# Side-chain swaps in an antibody against a Jeotgalibacillus flagellar protein

Target, a flagellar protein from Jeotgalibacillus (residues unprefixed): MEHIRFNPIHTPPAAPVKKQPKQSGFADKLQQVLGEELKFSRHANERLASRNINITPDQWQRVSAKVSEADQKGVKDSLVLLDQAALIVSIQNRTVVTAIEKKDFNDQIFTGIDGTIILE

Starting antibody Fv (H: heavy, L: light, each numbered sequentially): VH: QVQLQQPGAELVKPGASVKLSCKASGYSHIFFELHWVKQRPGHGLEWIGEILPLLGPPNYNEKIQKKATLTADKSSSTAFMQLSSLTSEDSAVYYCARENMVNEYLVWGAGTTVTVSS VL: DILLTQSPAILSVSPGERVSFSCRASQSIGTNLHWYQQRTNGSPRLLIKYAYTPASGIPSRFSGSGSGTDFTLSINSVESEDIANYYCQQVNGAQLTFGSGTKLEIK

Predicted structure:
């Protein structure tokens, strides 16, 4: 399997596991709470670090669970709808690719996805 | 894996426009960022902007005068940057760079040398 | 605006020596800083991402450190192939910025 390894987000070379500073504090803090279940792209971290998207830890846990369920159903790339935001998630990589505030849903077209997860 | 093809050179006259291409070949992941970077002779790197095809409008460098319009054509796997109202200060090498948004693997094109000459 | 200042503009060292490149940000960017190498007539090459994580295929002699506003790229034993310009890039937020660069010369 040809694979680009790396470390999406990242660790000081000498630091303990998962205590490293990353591009922003949001994704690091969330992953500390949830363990290693979801990864976040740079773009997603930028969007989620703003106070405009306030997804609760409980909602993140539900997203993580639905990503696992979608993976078992063979979904590869999914739109995830929440009350306050939409996420685009690469299911098999468990990676949130981007986040979109509810106010920005207007007239959006999402292509390249093969699943939709709706959470309240 | 992914390789980016850019034309080697473009010669244009002051005041004209040019459309630079960046064609991806090889394995392609659908979630990627495509960046454009300018480098004048003897100067450093200047970020022009990025486009996330299928995921939203382009995002441009706010600190420089806007001369670039970024687009992408999904069917041909080609991204474009159109530069308008060219002056001698626009003579530069223009790179495209593509980052896989999932694994952060980054690939650069070889660059297109744009020469603005009367 | 996040300004990156690289110093010095030119480093001149002998083969086998250790060299360090400095990049300072005008405000805290956490670890959102990348390092690039660019050889003469070549495209930029990602060396270190997020301050200290080597990119795929990067020789172990390259390392990065720092957080906040002060960042360092190090080559622990310089080789002739390391003759190049080195740039930092901040990736903190939606507006990306490159530093002015440091040229490495080998005596």
């Amino acid at each position: 399997m040809e694979h680009i390894r790396f470390n999406p987000i990242h660790t000081p070379p000498a630091a303990p596991v998962k205590k490293q500073p990353k591009q922003s504090g949001f994704a690091d803090k969330l992953q500390q709470v949830l363990g290693e279940e979801l990864k976040f792209s740079r773009h997603a971290n930028e969007r989620l670090a703003s106070r405009n998207i306030n997804i609760t830890p409980d909602q993140w846990q539900r997203v993580s669970a639905k990503v696992s369920e979608a993976d078992q159903k063979g979904v590869k790339d999914s739109l995830v709808l929440l009350d306050q935001a939409a996420l685009i998630v690469s299911i098999q990589n468990r990676t949130v690719v981007t986040a979109i505030e509810k106010k920005d849903f207007n007239d959006q077209i999402f292509t390249g996805i093969d699943g939709t997860i709706i959470l309240e | 894996q992914v390789q980016l093809q850019q034309p080697g050179a473009e010669l244009v006259k002051p005041g004209a426009s040019v459309k630079l291409s960046c064609k991806a070949s090889g394995y392609s992941h659908i979630f990627f960022e495509l960046h454009w970077v300018k480098q004048r002779p003897g100067h450093g790197l200047e970020w022009i902007g990025e486009i996330l095809p299928l995921l939203g409008p382009p995002n441009y460098n706010e600190k420089i005068q806007k001369k670039a319009t970024l687009t992408a054509d999904k069917s041909s796997s080609t991204a474009f940057m159109q530069l308008s109202s060219l002056t001698s200060e626009d003579s530069a090498v223009y790179y495209c760079a593509r980052e896989n948004m999932v694994n952060e693997y980054l690939v650069w094109g070889a660059g297109t040398t744009v020469t603005v000459s009367s | 605006d996040i300004l990156l200042t690289q110093s010095p503009a030119i480093l001149s060292v002998s083969p086998g020596e250790r060299v360090s490149f400095s990049c300072r940000a005008s405000q805290s960017i956490g670890t959102n800083l990348h390092w690039y190498q660019q050889r003469t007539n070549g495209s930029p090459r990602l060396l270190i991402k997020y301050a200290y994580t080597p990119a795929s295929g990067i020789p172990s002699r390259f390392s990065g450190s720092g957080s906040g506003t002060d960042f360092t790229l190090s080559i622990n034993s310089v080789e002739s192939e390391d003759i190049a310009n080195y740039y930092c890039q901040q990736v903190n937020g939606a507006q990306l910025t490159f530093g002015s660069g440091t040229k490495l010369e080998i005596k």

Every structure and change in binding described here is computed rather than measured.

## L:Asn32 to Ala, L:Ala94 to Thr

Q: How does this variant compare with its parent, the starting design?

A: Predicted affinity is lower. L:Ala94 rests against Glu46, whereas the more polar threonine only grazes it, and the antibody shifts. Neither L:Asn32 nor its replacement makes steady contact.

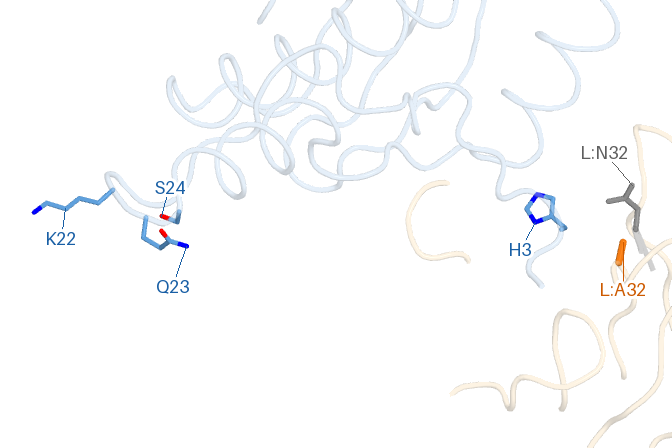
L:Asn32 to Ala, old side chain gray and new orange, with target His3, Lys22, Gln23 and Ser24 in blue. Throughout, dashed lines are the polar contacts of just the one model drawn; some don't hold up in repeat predictions, and the text doesn't count them.

## L:Ser56 to Leu, L:Asn92 to Arg, L:Gly93 to Tyr

Q: What do three larger side chains do?

A: They are predicted to weaken binding greatly. Of the originals, only L:Gly93 engages the target, hydrogen-bonding to Arg42 through its backbone. Tyrosine may crowd that spot, but the variant cannot be placed reliably.

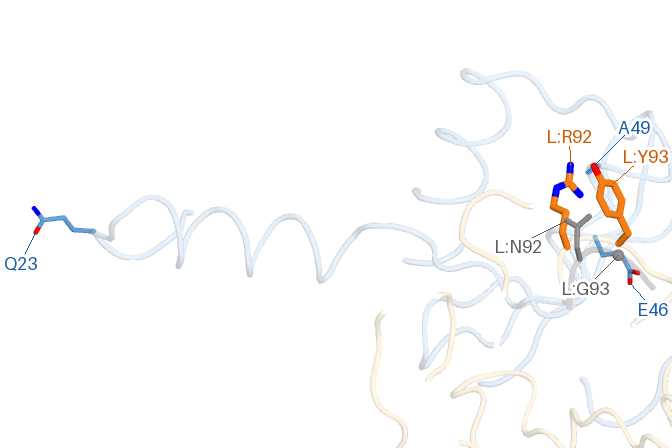
L:Gly93 to Tyr and L:Asn92 to Arg, with Gln23, Glu46 and Ala49.

## H:Leu52 to Thr, H:Met101 to Lys, L:Val91 to Tyr

Q: What follows from replacing three aliphatic residues?

A: The calculation strongly disfavors it. In the parent, H:Leu52 meets His43, H:Met101 meets His43 and Val97, and L:Val91 meets Arg42. Added polarity and bulk plausibly spoil this packing, though no dependable complex emerges.

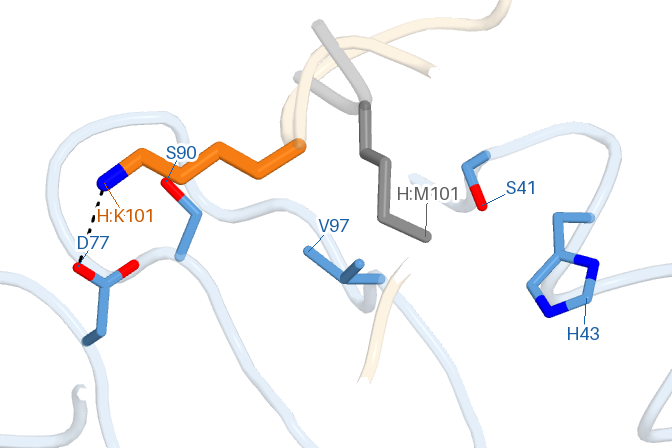
H:Met101 to Lys, with Ser41, His43 and Val97.

## H:Tyr105 to Asp, L:Val91 to Thr

Q: How do these more polar residues fare?

A: They are predicted to be harmful. L:Val91 lies against Arg42; the similarly shaped threonine only brushes Arg42 and Glu46. Position H:105 has no steady contact either way. The shifted antibody gains heavy-chain packing but loses light-chain packing with His10 and the hydrogen bond to Arg42.

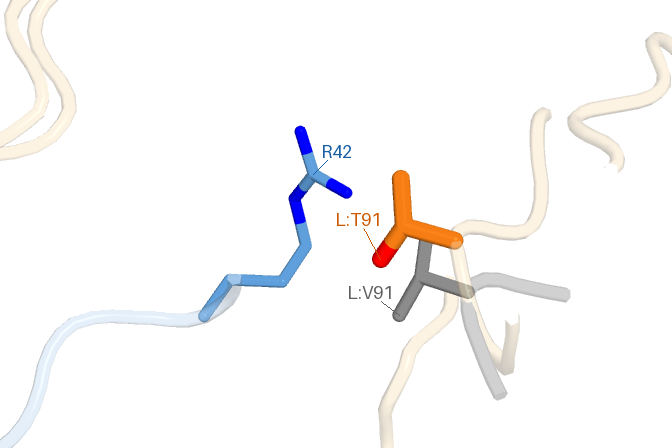
L:Val91 to Thr, with Arg42.

## L:Asn32 to Pro, L:Tyr50 to Arg, L:Tyr52 to Trp

Q: What happens when these light-chain loops change?

A: Predicted affinity is far lower, and the variant's placement is uncertain. L:Tyr50 and L:Tyr52 sit against His10 and Pro12 in the parent. The swaps may disturb those ring contacts, or proline may distort its loop.

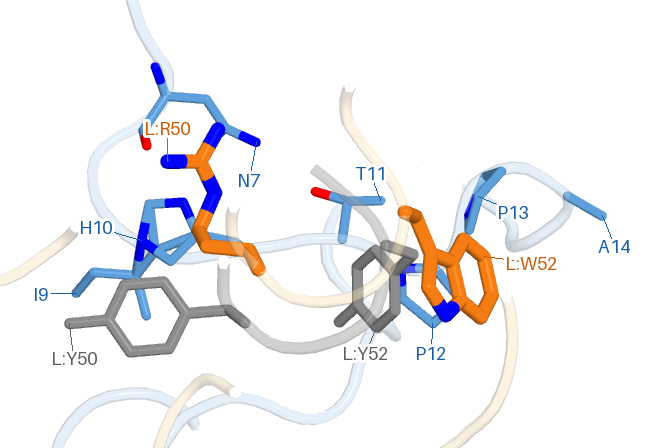
L:Tyr50 to Arg and L:Tyr52 to Trp, overlaid on the parent's pose, with His10, Pro12 and Pro13.

## H:Leu54 to Tyr, L:Thr31 to Val

Q: Does this pair matter?

A: It is predicted to be harmless but no better, so the parent stays. H:Leu54 skims Ile109 and Thr111, tyrosine skims only Thr111, and position L:31 stays unengaged. As the pose shifts, H:Leu55 gains Ile88 while L:Tyr50 loses His10, perhaps an even trade.

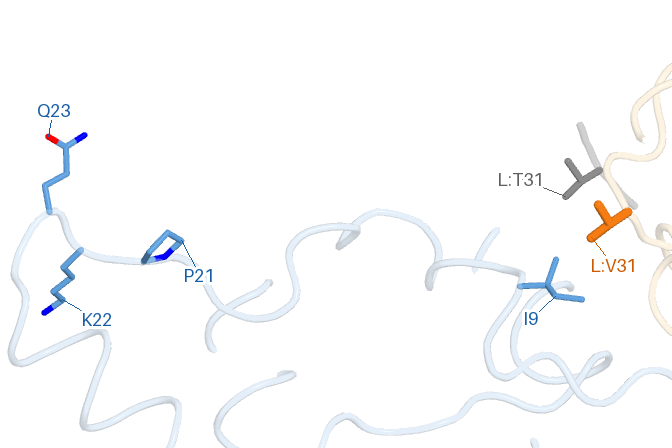
L:Thr31 to Val, with Ile9, Pro21, Lys22 and Gln23.

## H:Glu33 to Leu, H:Val102 to Ile, L:Ala94 to Leu

Q: What does added hydrophobic surface do?

A: It is predicted to strengthen binding, and this variant becomes the parent. Position H:33 trades a salt bridge with Arg42 for packing against His43. H:Ile102 reaches Thr95 as well as Asn93, and L:Leu94 keeps the Glu46 contact.

The antibody shifts: H:Leu52 moves from His43 to Thr98, contacts form with Ile88 and Ser90, and L:Gly93 loses its bond to Arg42. Broader packing may outweigh the polar losses, but no single swap can be credited.

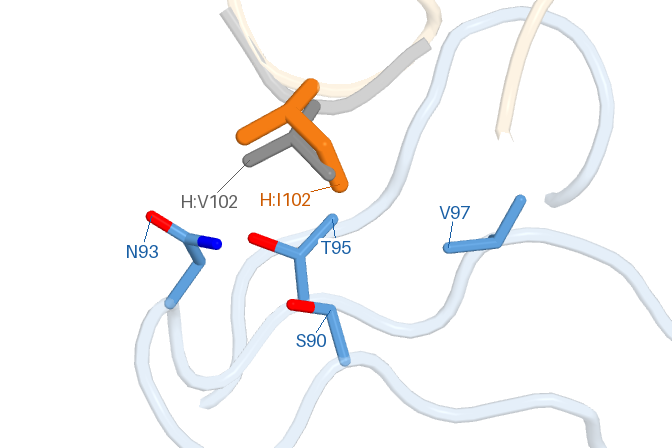
H:Val102 to Ile, with Ser90, Asn93, Thr95 and Val97.

## H:Leu54 to Ser, H:Glu104 to Ser

Q: How do two serines compare with the parent?

A: They are disfavored by the calculation. H:Leu54 leans on Ile88, whereas serine, probably too short, merely grazes Gln108. Position H:104 stays marginal to Arg42. The shifted pose also brings H:Glu50 near Glu46, a likely repulsion.

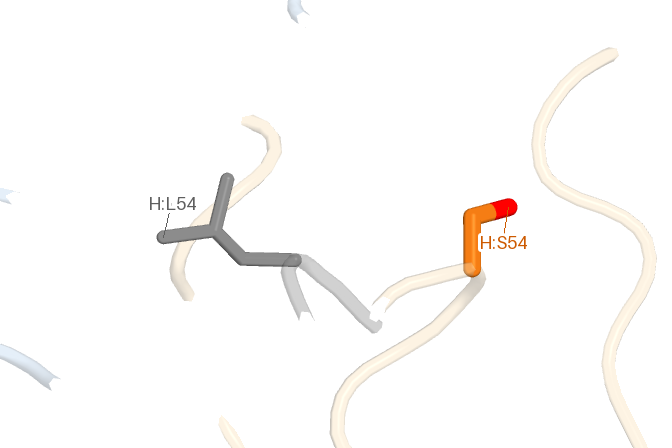
H:Leu54 to Ser, with the parent overlaid on the new pose and no target residue near enough to draw.

## H:Phe31 to Tyr, H:Met101 to Glu, L:Asn32 to Arg

Q: What do a hydroxyl and two charges bring?

A: Predicted affinity is much lower, with no trustworthy pose. The parent's H:Phe31 contacts Asp77, Ile88, Ser90 and Val97, sharing Val97 with H:Met101, while L:Asn32 has no steady partner. That partly hydrophobic patch may resist polar groups.

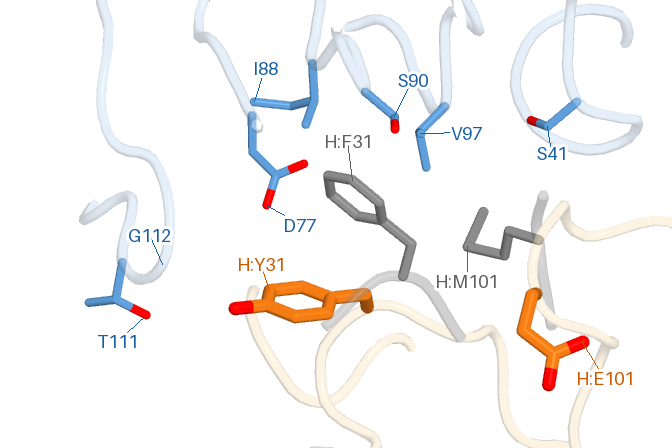
H:Phe31 to Tyr and H:Met101 to Glu, overlaid on the parent's pose, with Asp77, Ile88 and Val97.

## H:Glu99 to Arg, H:Met101 to Asn, H:Ile102 to Asn

Q: How does this version of the third heavy-chain loop fare?

A: It is predicted to be very harmful. Reversing the charge of H:Glu99 would break its salt bridge with Arg42, and the asparagines remove nonpolar surface that meets His43, Val97, Asn93 and Thr95. The new contacts cannot be modelled reliably.

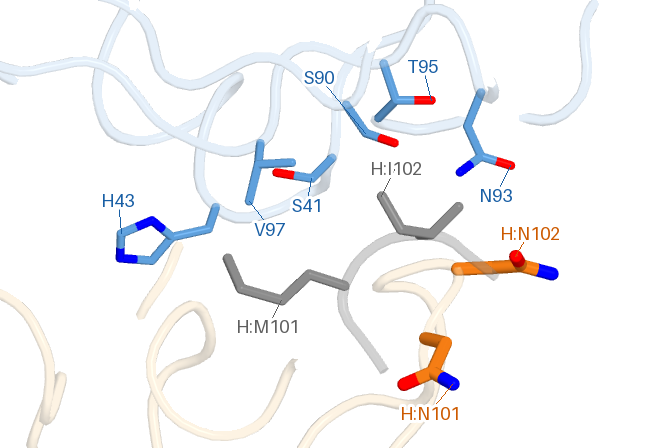
H:Met101 to Asn and H:Ile102 to Asn, overlaid on the parent's pose, with His43, Asn93, Thr95 and Val97.

## H:Ile30 to Pro, H:Leu52 to Met, L:Gly93 to Ser

Q: What comes of changing these three loops?

A: Predicted affinity is about level, and the parent is kept. H:Met52 adds His43 to the Thr98 contact, but H:Pro30 gives up Gly112 and L:Ser93 loses a backbone hydrogen bond to Glu46. Gains and losses may cancel.

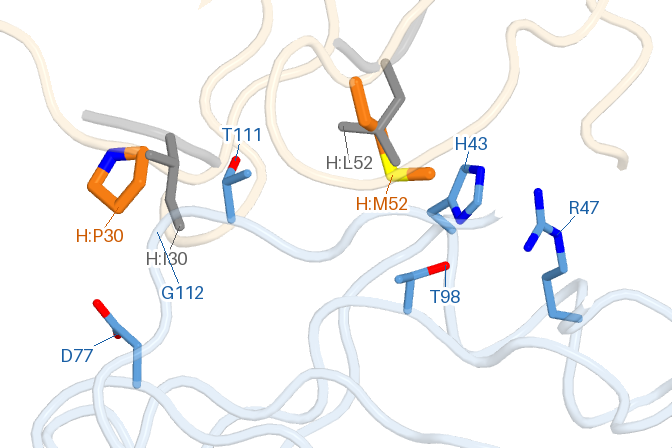
H:Leu52 to Met and H:Ile30 to Pro, with His43, Asp77, Thr98 and Gly112.

## H:Ile30 to Lys

Q: What does a positive charge do here?

A: The calculation favors it, and the swap is carried forward. Isoleucine simply rests against Gly112. Lysine keeps that contact, hydrogen-bonds to the Gly112 backbone and forms a salt bridge with Asp77. As this swap is made alone, those polar bonds are the likely explanation.

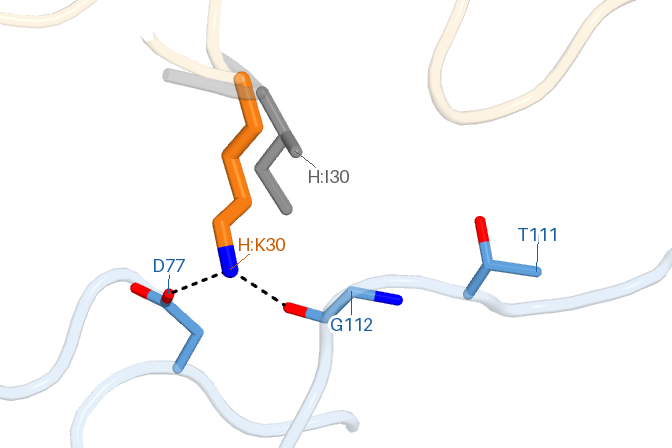
H:Ile30 to Lys, with Asp77, Thr111 and Gly112.

## H:Gly56 to Asn

Q: Does replacing this glycine change anything?

A: Predicted binding is essentially unchanged, so glycine stays. It has no steady contact, whereas asparagine makes a backbone hydrogen bond to Gln108. That bond may merely replace one with water.

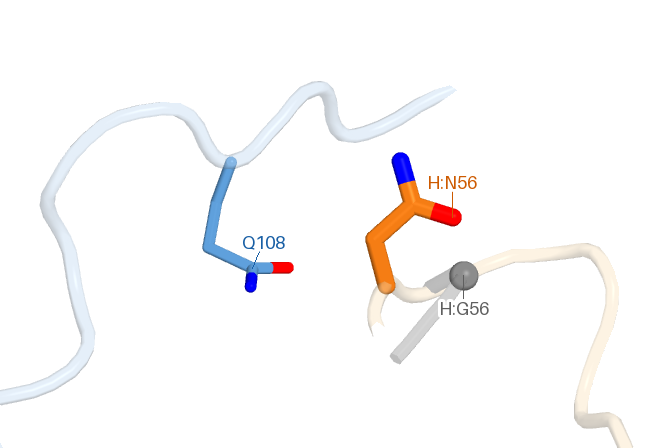
H:Gly56 to Asn, with Gln108.

## H:Phe31 to Tyr, H:Leu33 to Thr, L:Leu94 to Lys

Q: How does added polarity play out here?

A: It is predicted to weaken binding sharply. H:Tyr31 gains a hydrogen bond to Asp77 but loses Ile88, H:Thr33 leaves His43, and L:Lys94 abandons Glu46, Arg47 and Ser50 as the antibody shifts. The new bond apparently cannot repay the lost packing.

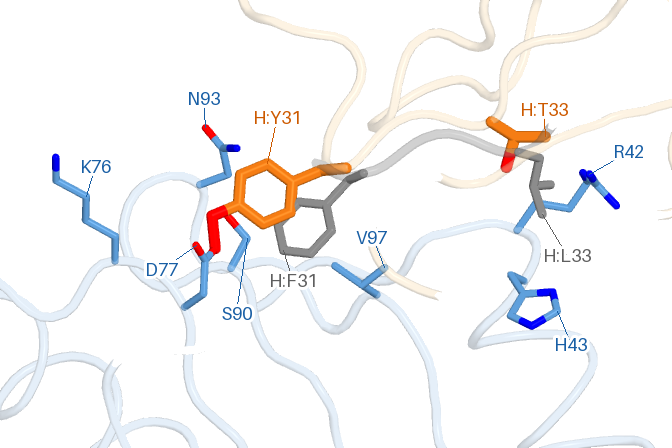
H:Phe31 to Tyr and H:Leu33 to Thr, with Arg42, His43, Asp77 and Val97.

## H:His35 to Glu

Q: What is the effect of an acid here?

A: Predicted affinity is lower. Both side chains only brush Arg42, and no salt bridge forms. The contacts do not explain the loss.

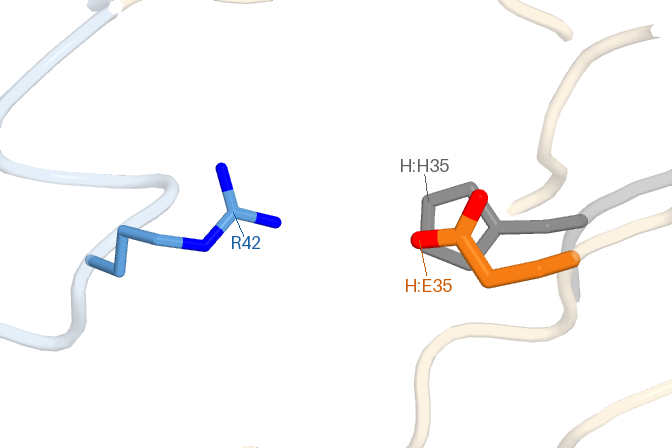
H:His35 to Glu, with Arg42.

## H:Pro57 to Leu, L:Thr31 to Ser

Q: How does this pair compare with the parent?

A: It is predicted to be helpful, and both swaps are kept. H:Pro57 grazes Gln108, whereas leucine grazes His43 and Arg47. Position L:31 remains unengaged, and H:Leu55 loses Thr98. These contacts leave the gain unexplained.

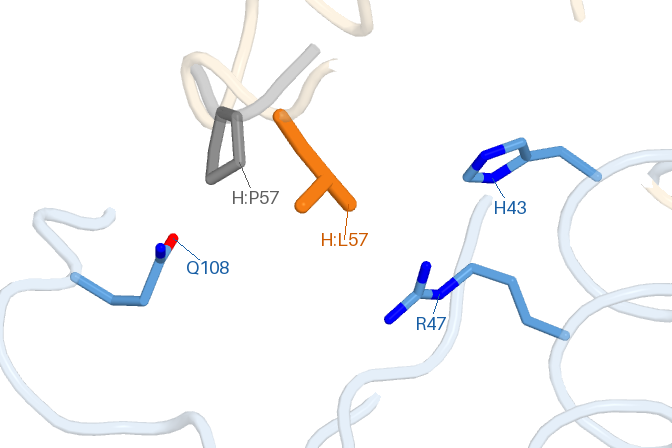
H:Pro57 to Leu, with His43, Arg47 and Gln108.

## The resulting design

The last variant is the best overall, with predicted affinity far above the start. It carries H:Ile30 to Lys, H:Glu33 to Leu, H:Pro57 to Leu, H:Val102 to Ile, L:Thr31 to Ser and L:Ala94 to Leu.

Final sequence: VH: QVQLQQPGAELVKPGASVKLSCKASGYSHKFFLLHWVKQRPGHGLEWIGEILPLLGLPNYNEKIQKKATLTADKSSSTAFMQLSSLTSEDSAVYYCARENMINEYLVWGAGTTVTVSS VL: DILLTQSPAILSVSPGERVSFSCRASQSIGSNLHWYQQRTNGSPRLLIKYAYTPASGIPSRFSGSGSGTDFTLSINSVESEDIANYYCQQVNGLQLTFGSGTKLEIK

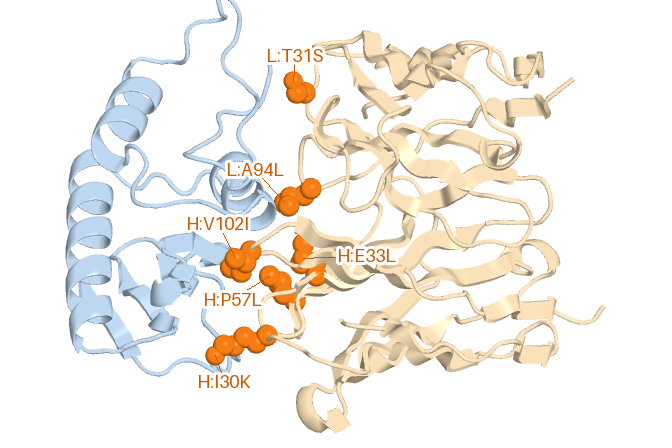
The final complex, target pale blue and antibody pale orange, with changed side chains as orange spheres.

## What this target wants

The predictions favor nonpolar side chains against the target's strands and helix: H:Phe31 at Ile88 and Val97, H:Met101 and H:Leu33 at His43, H:Ile102 at Asn93 and Thr95, L:Val91 at Arg42, and L:Leu94 at Glu46. L:Tyr50 and L:Tyr52 supply rings for His10 and Pro12. Charge appears favored where it reaches a partner, as H:Lys30 does with Asp77 and H:Glu99 with Arg42.

They disfavor glutamate at H:35 and variants with more polar residues at H:31, H:101, L:91 or L:94. Apart from H:35, those warnings come from combined swaps, so they argue for preserving the nonpolar contacts as a group.